The target was the bacterial response regulator with UniProt accession Q9K998.

Target sequence: MAKEPLIRVLLIEDDPMVQEVNRMFVEKLSGFTIVGTTATGEEGMVKTRELQPDLILLDIFMPKQDGLSFIKQIREQYIDVDIIAVTAANDTKTIKTLLRYGVMDYLVKPFTFERLKAALTQYEEMFRKMQKEAELSQDSLDEMIKQKQAQANMDDLPKGLHAHTLQQVIERLEELDEPKSAEEIGRDVGLARVTVRRYLNYLESVGQVEMDLTYGSIGRPIQTYKLKQG

The starting design was a 90-residue helical minibinder: TPEVEDIIDKQEKMIDLLEERLERAEENPDDPEKVKRLEWFIFMLASMIYHLAEEAKSNPDDPEAVQRLKDLAERIRDLAKKIKELVKRS

Predicted complex (target, then binder):
Amino acid sequence: MAKEPLIRVLLIEDDPMVQEVNRMFVEKLSGFTIVGTTATGEEGMVKTRELQPDLILLDIFMPKQDGLSFIKQIREQYIDVDIIAVTAANDTKTIKTLLRYGVMDYLVKPFTFERLKAALTQYEEMFRKMQKEAELSQDSLDEMIKQKQAQANMDDLPKGLHAHTLQQVIERLEELDEPKSAEEIGRDVGLARVTVRRYLNYLESVGQVEMDLTYGSIGRPIQTYKLKQG
Amino acid sequence: TPEVEDIIDKQEKMIDLLEERLERAEENPDDPEKVKRLEWFIFMLASMIYHLAEEAKSNPDDPEAVQRLKDLAERIRDLAKKIKELVKRS
Repeated sequence: MAKEPLIRVLLIEDDPMVQEVNRMFVEKLSGFTIVGTTATGEEGMVKTRELQPDLILLDIFMPKQDGLSFIKQIREQYIDVDIIAVTAANDTKTIKTLLRYGVMDYLVKPFTFERLKAALTQYEEMFRKMQKEAELSQDSLDEMIKQKQAQANMDDLPKGLHAHTLQQVIERLEELDEPKSAEEIGRDVGLARVTVRRYLNYLESVGQVEMDLTYGSIGRPIQTYKLKQG
Repeated sequence: TPEVEDIIDKQEKMIDLLEERLERAEENPDDPEKVKRLEWFIFMLASMIYHLAEEAKSNPDDPEAVQRLKDLAERIRDLAKKIKELVKRS
């Protein structure tokens, strides 16, 4: 029985500790293999040509090199490689720029193993679908384009946040007697976790909400949120 | 299994390094961004330890791996408390 070929991943990350965590996360997944790691975009360009990876996991916010510049170079040189971006920035402008350069997904630090697993699982599903089709049908191409357009539309959130929905999130936060996760808050107000997290990130950025990293009875890490006093 | 033990060994080494970095940050608090990166790192490692613990309990049952992961989880919780204290001082 033939096995699906492994997706070859290059890691570009300047912090050796974060680099090793990302390696452990990716190596835990059965469909992927790490073919190289680099600490700079310049080394990343060399390794991309040398190793010809399928996917690059790229930290955008590197002190000495701008990850956006790396993506520009990859696209200007017509290097056919998929990119998943890791970023500390969650503003709409940065995210829109990343999506316009054709990144497959983006992860905002800090993220859990489950979040990375979700992103890579979604990528693998798309990767395998494209390999099975000898030619892209018009329907398959249209579906791929719709998926990327949906991601770009989601990046309007600071301008696209709805006042009514924001008020619902605030009202739920006011009712809490203890910090709750985005998942718990979303369940209570009828919003998906991803959607509620956008509103919570906004509220945190304007100083109305504080986020805490908490751990459950067996150490499960959870981001919890509450209204900031004062 | 040997694969699970290797991952746990790597987690332990990363926690050792994290403890060293936190001790230095406590003695010479010089950069709020370094403290924030330590907090991110603790959170990310904890997520893997939690995942490994759930696998070890589920199938196959591996009580030695579960115990090692519990010990690592305690070290992570201690580090999380220390980093919260450090953030409050800065």

The site on the target combined a helical face bearing M17, V21, M24 and F25 with the nearby stretch from K109 to F113. Charged target residues, including D15, E20, K28 and E114, accompanied this largely hydrophobic surface, which the binder met with helices 1 and 2. All structures and binding outcomes described here were computed, not measured. Each design was built from the best one so far, called the baseline, and compared with it.

## Design 1: E54F

E54F, in binder helix 2, was predicted to be harmful. The glutamate had made no lasting contact with the target, yet with phenylalanine there the binder could not be placed reliably. The contacts did not explain why, and the starting design remained the baseline.

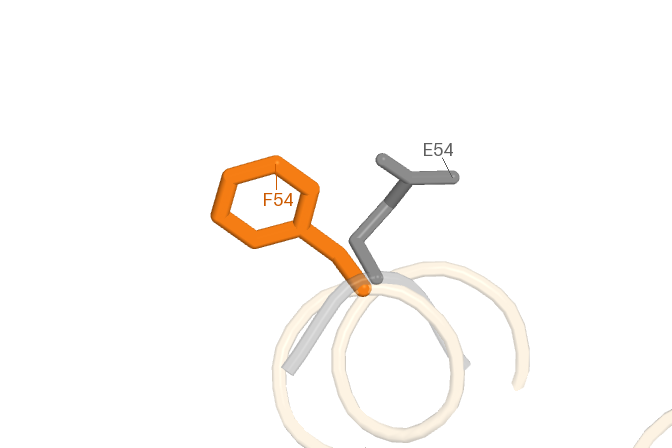
E54F with the old binder overlaid on the new pose, old side chain gray and new orange; target residues, blue in close-ups, were too distant to draw. In every panel, a dashed line is a polar contact in that particular model; the text goes by what most predictions agree on, which may be fewer bonds.

## Design 2: I7L/R21K

The helix 1 pair I7L/R21K was predicted to be helpful. Binder I7 had only grazed target K28, whereas leucine rested against it, as binder L52 now did too. Binder K21 kept the arginine's contact with target M17 but lost its salt bridge to target D15. Better packing around target K28 may have outweighed that loss, though neither change was tested alone. Both entered the baseline.

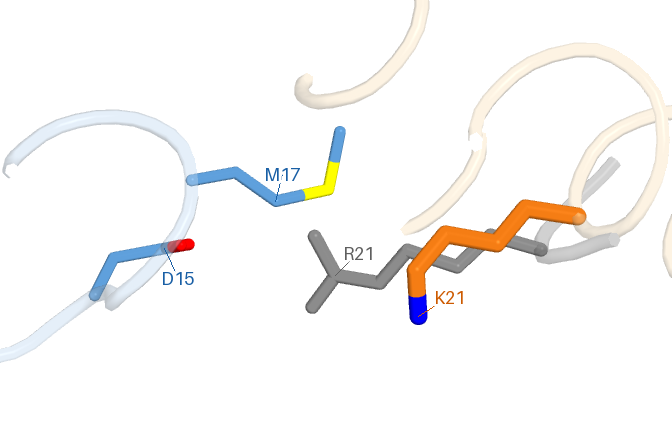
R21K beside target D15 and M17.

## Design 3: L7I/M44L

L7I/M44L was predicted to be strongly harmful. In the baseline, binder L7 lay against target K28, and binder M44 reached from helix 2 to target V21, F25, P110 and F111. No dependable binding arrangement remained after the changes, and both were dropped. Branched leucine may have fitted this hydrophobic patch less well than flexible methionine, but the reversal at position 7 could also have contributed.

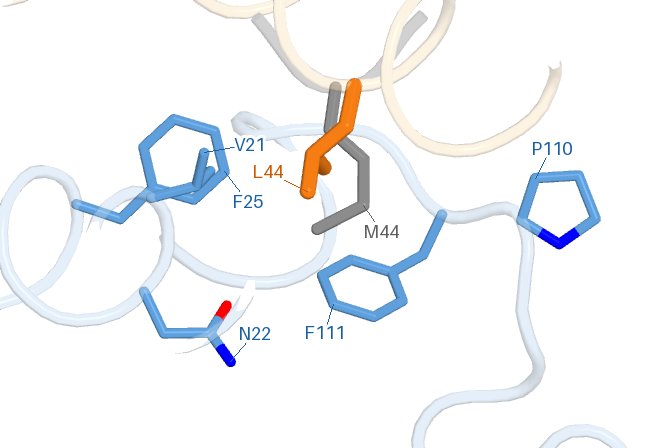
M44L among target V21, N22, F25, P110 and F111.

## Design 4: L7I/S47G

Combining L7I with S47G was also predicted to be very harmful. Binder S47, in helix 2, had touched target T112 and hydrogen-bonded to the backbone of target F113. Glycine has no hydroxyl for that bond and tends to destabilize helices, which may explain why the binder's placement became uncertain. Its effect could not be separated from that of L7I, and neither change was kept.

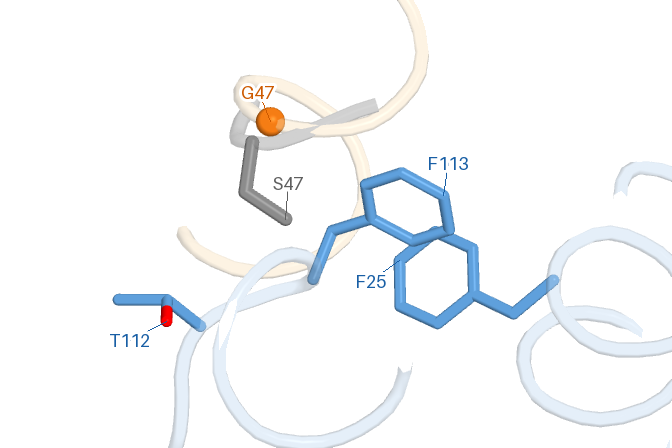
S47G near target F25, T112 and F113.

## Design 5: H51Y

The single change H51Y, in helix 2, was predicted to be helpful. Histidine had contacted target F113 and hydrogen-bonded to target E114. Tyrosine lay against both and also reached target K117, forming a hydrogen bond there. Its longer reach probably let it cover more of this target helix, and it joined the baseline.

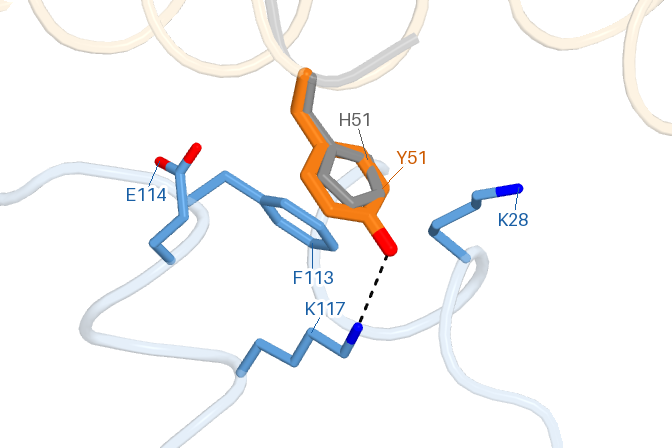
H51Y with target K28, F113, E114 and K117, the old binder overlaid on the new pose.

## Design 6: M44A

On its own, M44A was predicted to be severely harmful. The binder's methionine had nestled against target V21, P110 and F111, and with alanine the complex could not be modelled with confidence. A lone methyl group presumably left that hydrophobic space unfilled. The baseline kept M44.

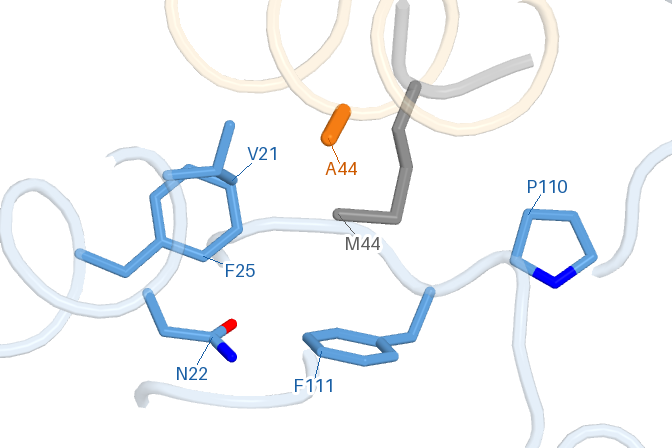
M44A among target V21, N22, F25, P110 and F111.

## Design 7: Y51W

Y51W was predicted to be highly harmful. Where the binder's tyrosine had engaged target F113, E114 and K117, tryptophan gave no reliable complex. Its bulkier ring system may not have fitted, and it lacked the hydroxyl suited to bonding with target K117. Tyrosine stayed.

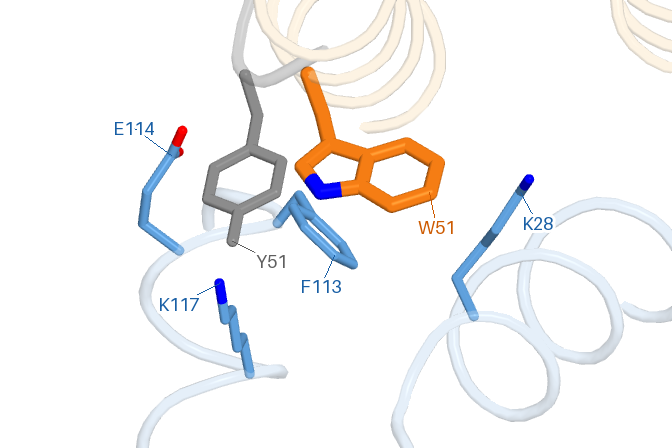
Y51W beside target K28, F113, E114 and K117.

## Design 8: W40I/F41Y/R77F

Together, W40I/F41Y/R77F were predicted to be harmless, with no clear gain. In helix 2, binder I40 retained tryptophan's contact with target P110 but not K109. Binder Y41 stayed against target M17 and V18, lost V21 and hydrogen-bonded to D15. In helix 3, binder R77 had only brushed target I218 and G219, and phenylalanine found no stable partner. Gains and losses may have cancelled, and the baseline stood.

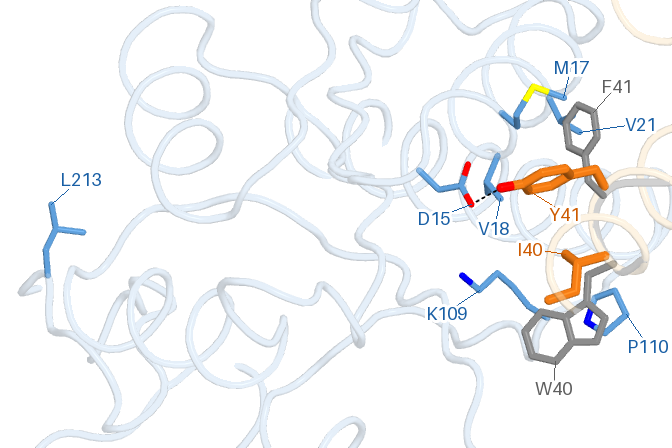
F41Y and W40I with target D15, M17, V18, V21, K109, P110 and L213.

## Design 9: L7D/F41L/A46I

L7D/F41L/A46I was likewise predicted to be harmless. Binder D7 gave up leucine's contact with target M24 but formed a salt bridge with target K28. Binder L41 met target M17, V18 and V21 just as phenylalanine had, suggesting that a ring was unnecessary there. Binder I46, in helix 2, lost alanine's contact with target Y215. With no net benefit, none was carried forward.

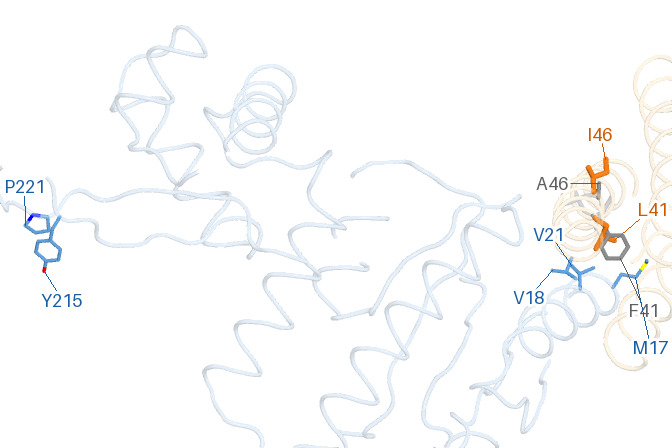
F41L and A46I with target M17, V18, V21, Y215 and P221.

## Design 10: K10R/Q11M/F41I

K10R/Q11M/F41I was predicted to be strongly helpful. In helix 1, binder K10 had formed a salt bridge with target E27; arginine bridged both E20 and E27, despite the nearby positive charge of target R23. Binder M11 replaced a polar glutamine against target M24, while binder I41 kept target M17 and V18 but lost V21. Better charge pairing and a more hydrophobic partner for target M24 plausibly drove the gain, although no change was isolated. All three entered the baseline.

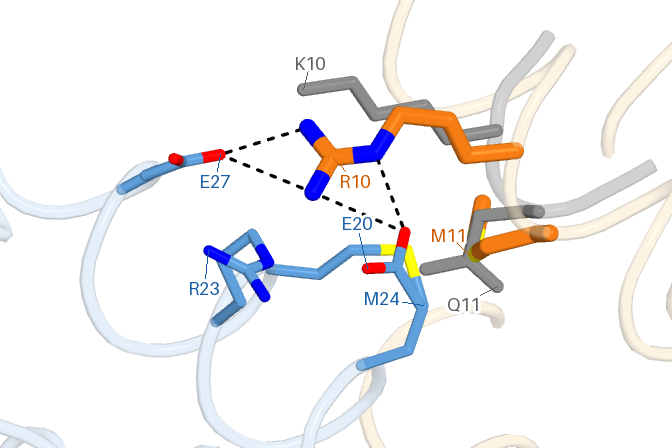
K10R and Q11M facing target E20, R23, M24 and E27.

## Design 11: M44A/Y51N

The pair M44A/Y51N was predicted to be harmful. Binder M44 had contacted target V21, F25, P110 and F111, of which alanine reached only F25. Binder N51 touched target F113 and hydrogen-bonded to E114, but lost tyrosine's contact with K117. The smaller side chains probably covered too little of the site, and neither was kept. The contacts did not establish why the penalty was milder than for M44A alone in an earlier baseline.

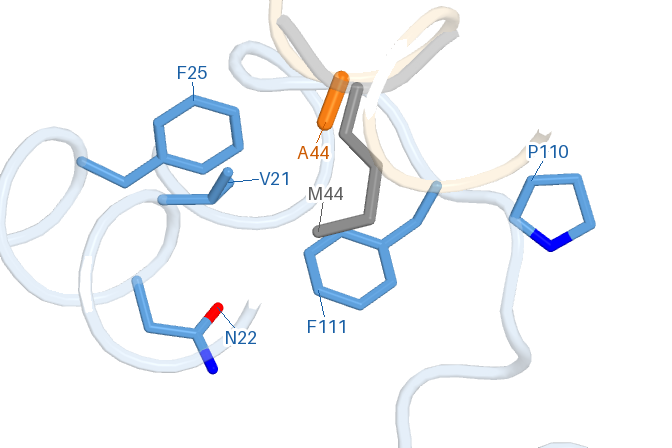
M44A with target V21, N22, F25, P110 and F111.

## Design 12: M48E

M48E, in helix 2, was predicted to be very harmful. Methionine had lain among target M24, F25, K28 and F113. Glutamate gained a salt bridge to target K28 and still touched F25, but lost M24 and F113. The ion pair apparently could not repay the lost packing and the cost of putting a charge in hydrophobic surroundings. The baseline retained M48.

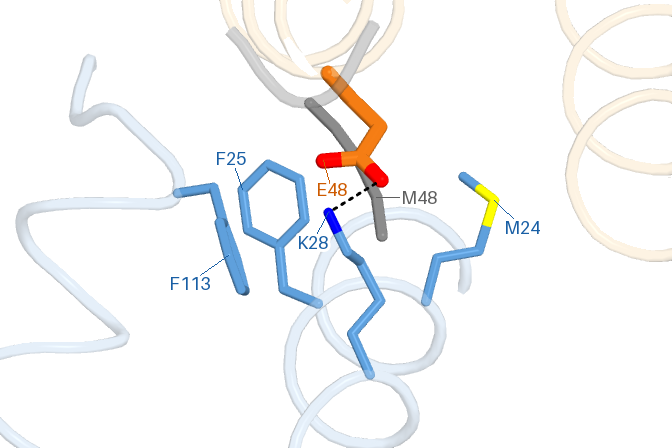
M48E among target M24, F25, K28 and F113.

## Design 13: R10K/M11Q/I41Q

R10K/M11Q/I41Q was predicted to be strongly harmful. Binder K10 lost arginine's salt bridges and only skimmed target E20, while binder Q11 still met target M24. Binder Q41 kept target M17 and hydrogen-bonded to D15, but lost V18, which phenylalanine, tyrosine, leucine and isoleucine had all reached. Weaker charge pairing and poorer hydrophobic contact may both have mattered. The changes were discarded.

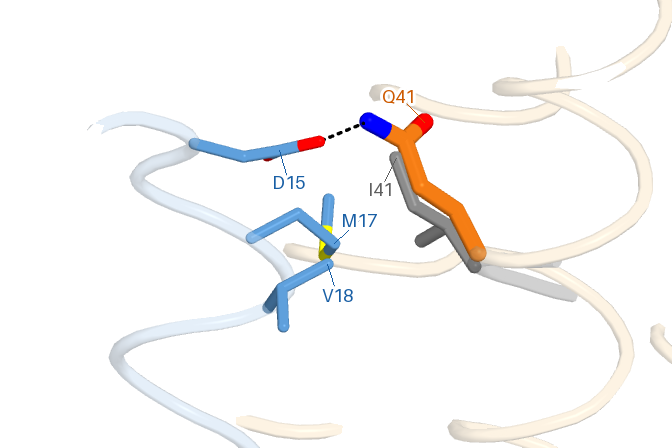
I41Q with target D15, M17 and V18, the old binder overlaid on the new pose.

## Design 14: W40Y/M48L/L52Q

The helix 2 changes W40Y/M48L/L52Q were predicted to be harmless overall. Binder Y40 kept target K109 and P110 while exchanging A88 for L213. Binder L48 lost target K28 but held M24, F25 and F113, and binder Q52 hydrogen-bonded to target K28 where leucine had leaned on it. Preserving the hydrophobic contacts at position 48 may explain the tolerance. The baseline was unchanged.

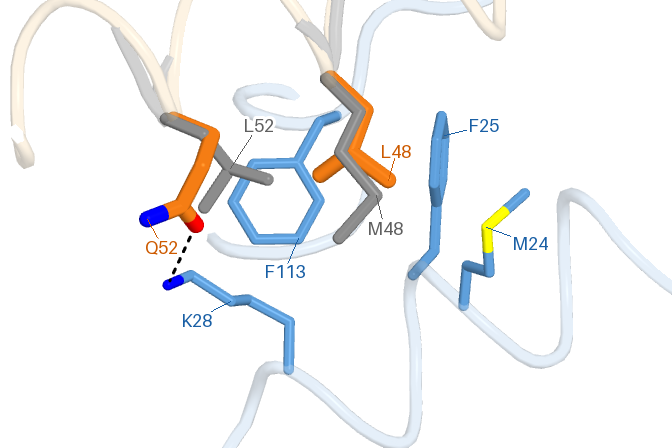
M48L and L52Q with target M24, F25, K28 and F113.

## The resulting binder

Design 10 was the best overall, with a predicted interface far better than that of the start. It carried I7L/K10R/Q11M/R21K/F41I/H51Y.

Final sequence: TPEVEDLIDRMEKMIDLLEEKLERAEENPDDPEKVKRLEWIIFMLASMIYYLAEEAKSNPDDPEAVQRLKDLAERIRDLAKKIKELVKRS

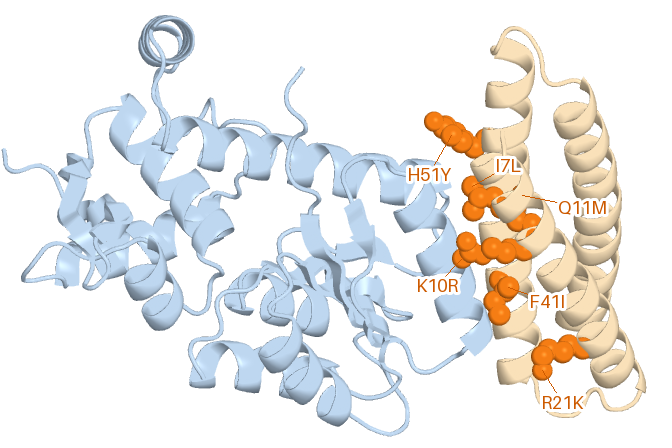
The whole final complex, target pale blue and binder pale orange, with side chains that differ from the start as orange spheres.

The predictions favored a hydrophobic center on binder helix 2: methionine at 44 against target V21, F25, P110 and F111, and methionine or leucine at 48 against target M24, F25 and F113. Beside these, they preferred tyrosine at binder position 51, reaching target K117, and probably serine at 47 for its bond to the target backbone. Binder position 41 accepted several largely hydrophobic side chains that touched target V18, and positions 40 and 52 also tolerated substitution.

On binder helix 1, the favored combination was L7 against target K28, R10 between target E20 and E27, and M11 on target M24, though this evidence came from grouped changes. In the binder, the predictions argued against alanine at 44, glutamate at 48, tryptophan at 51 and phenylalanine at 54. Less directly, they also disfavored glutamine at 41, leucine at 44 and glycine at 47.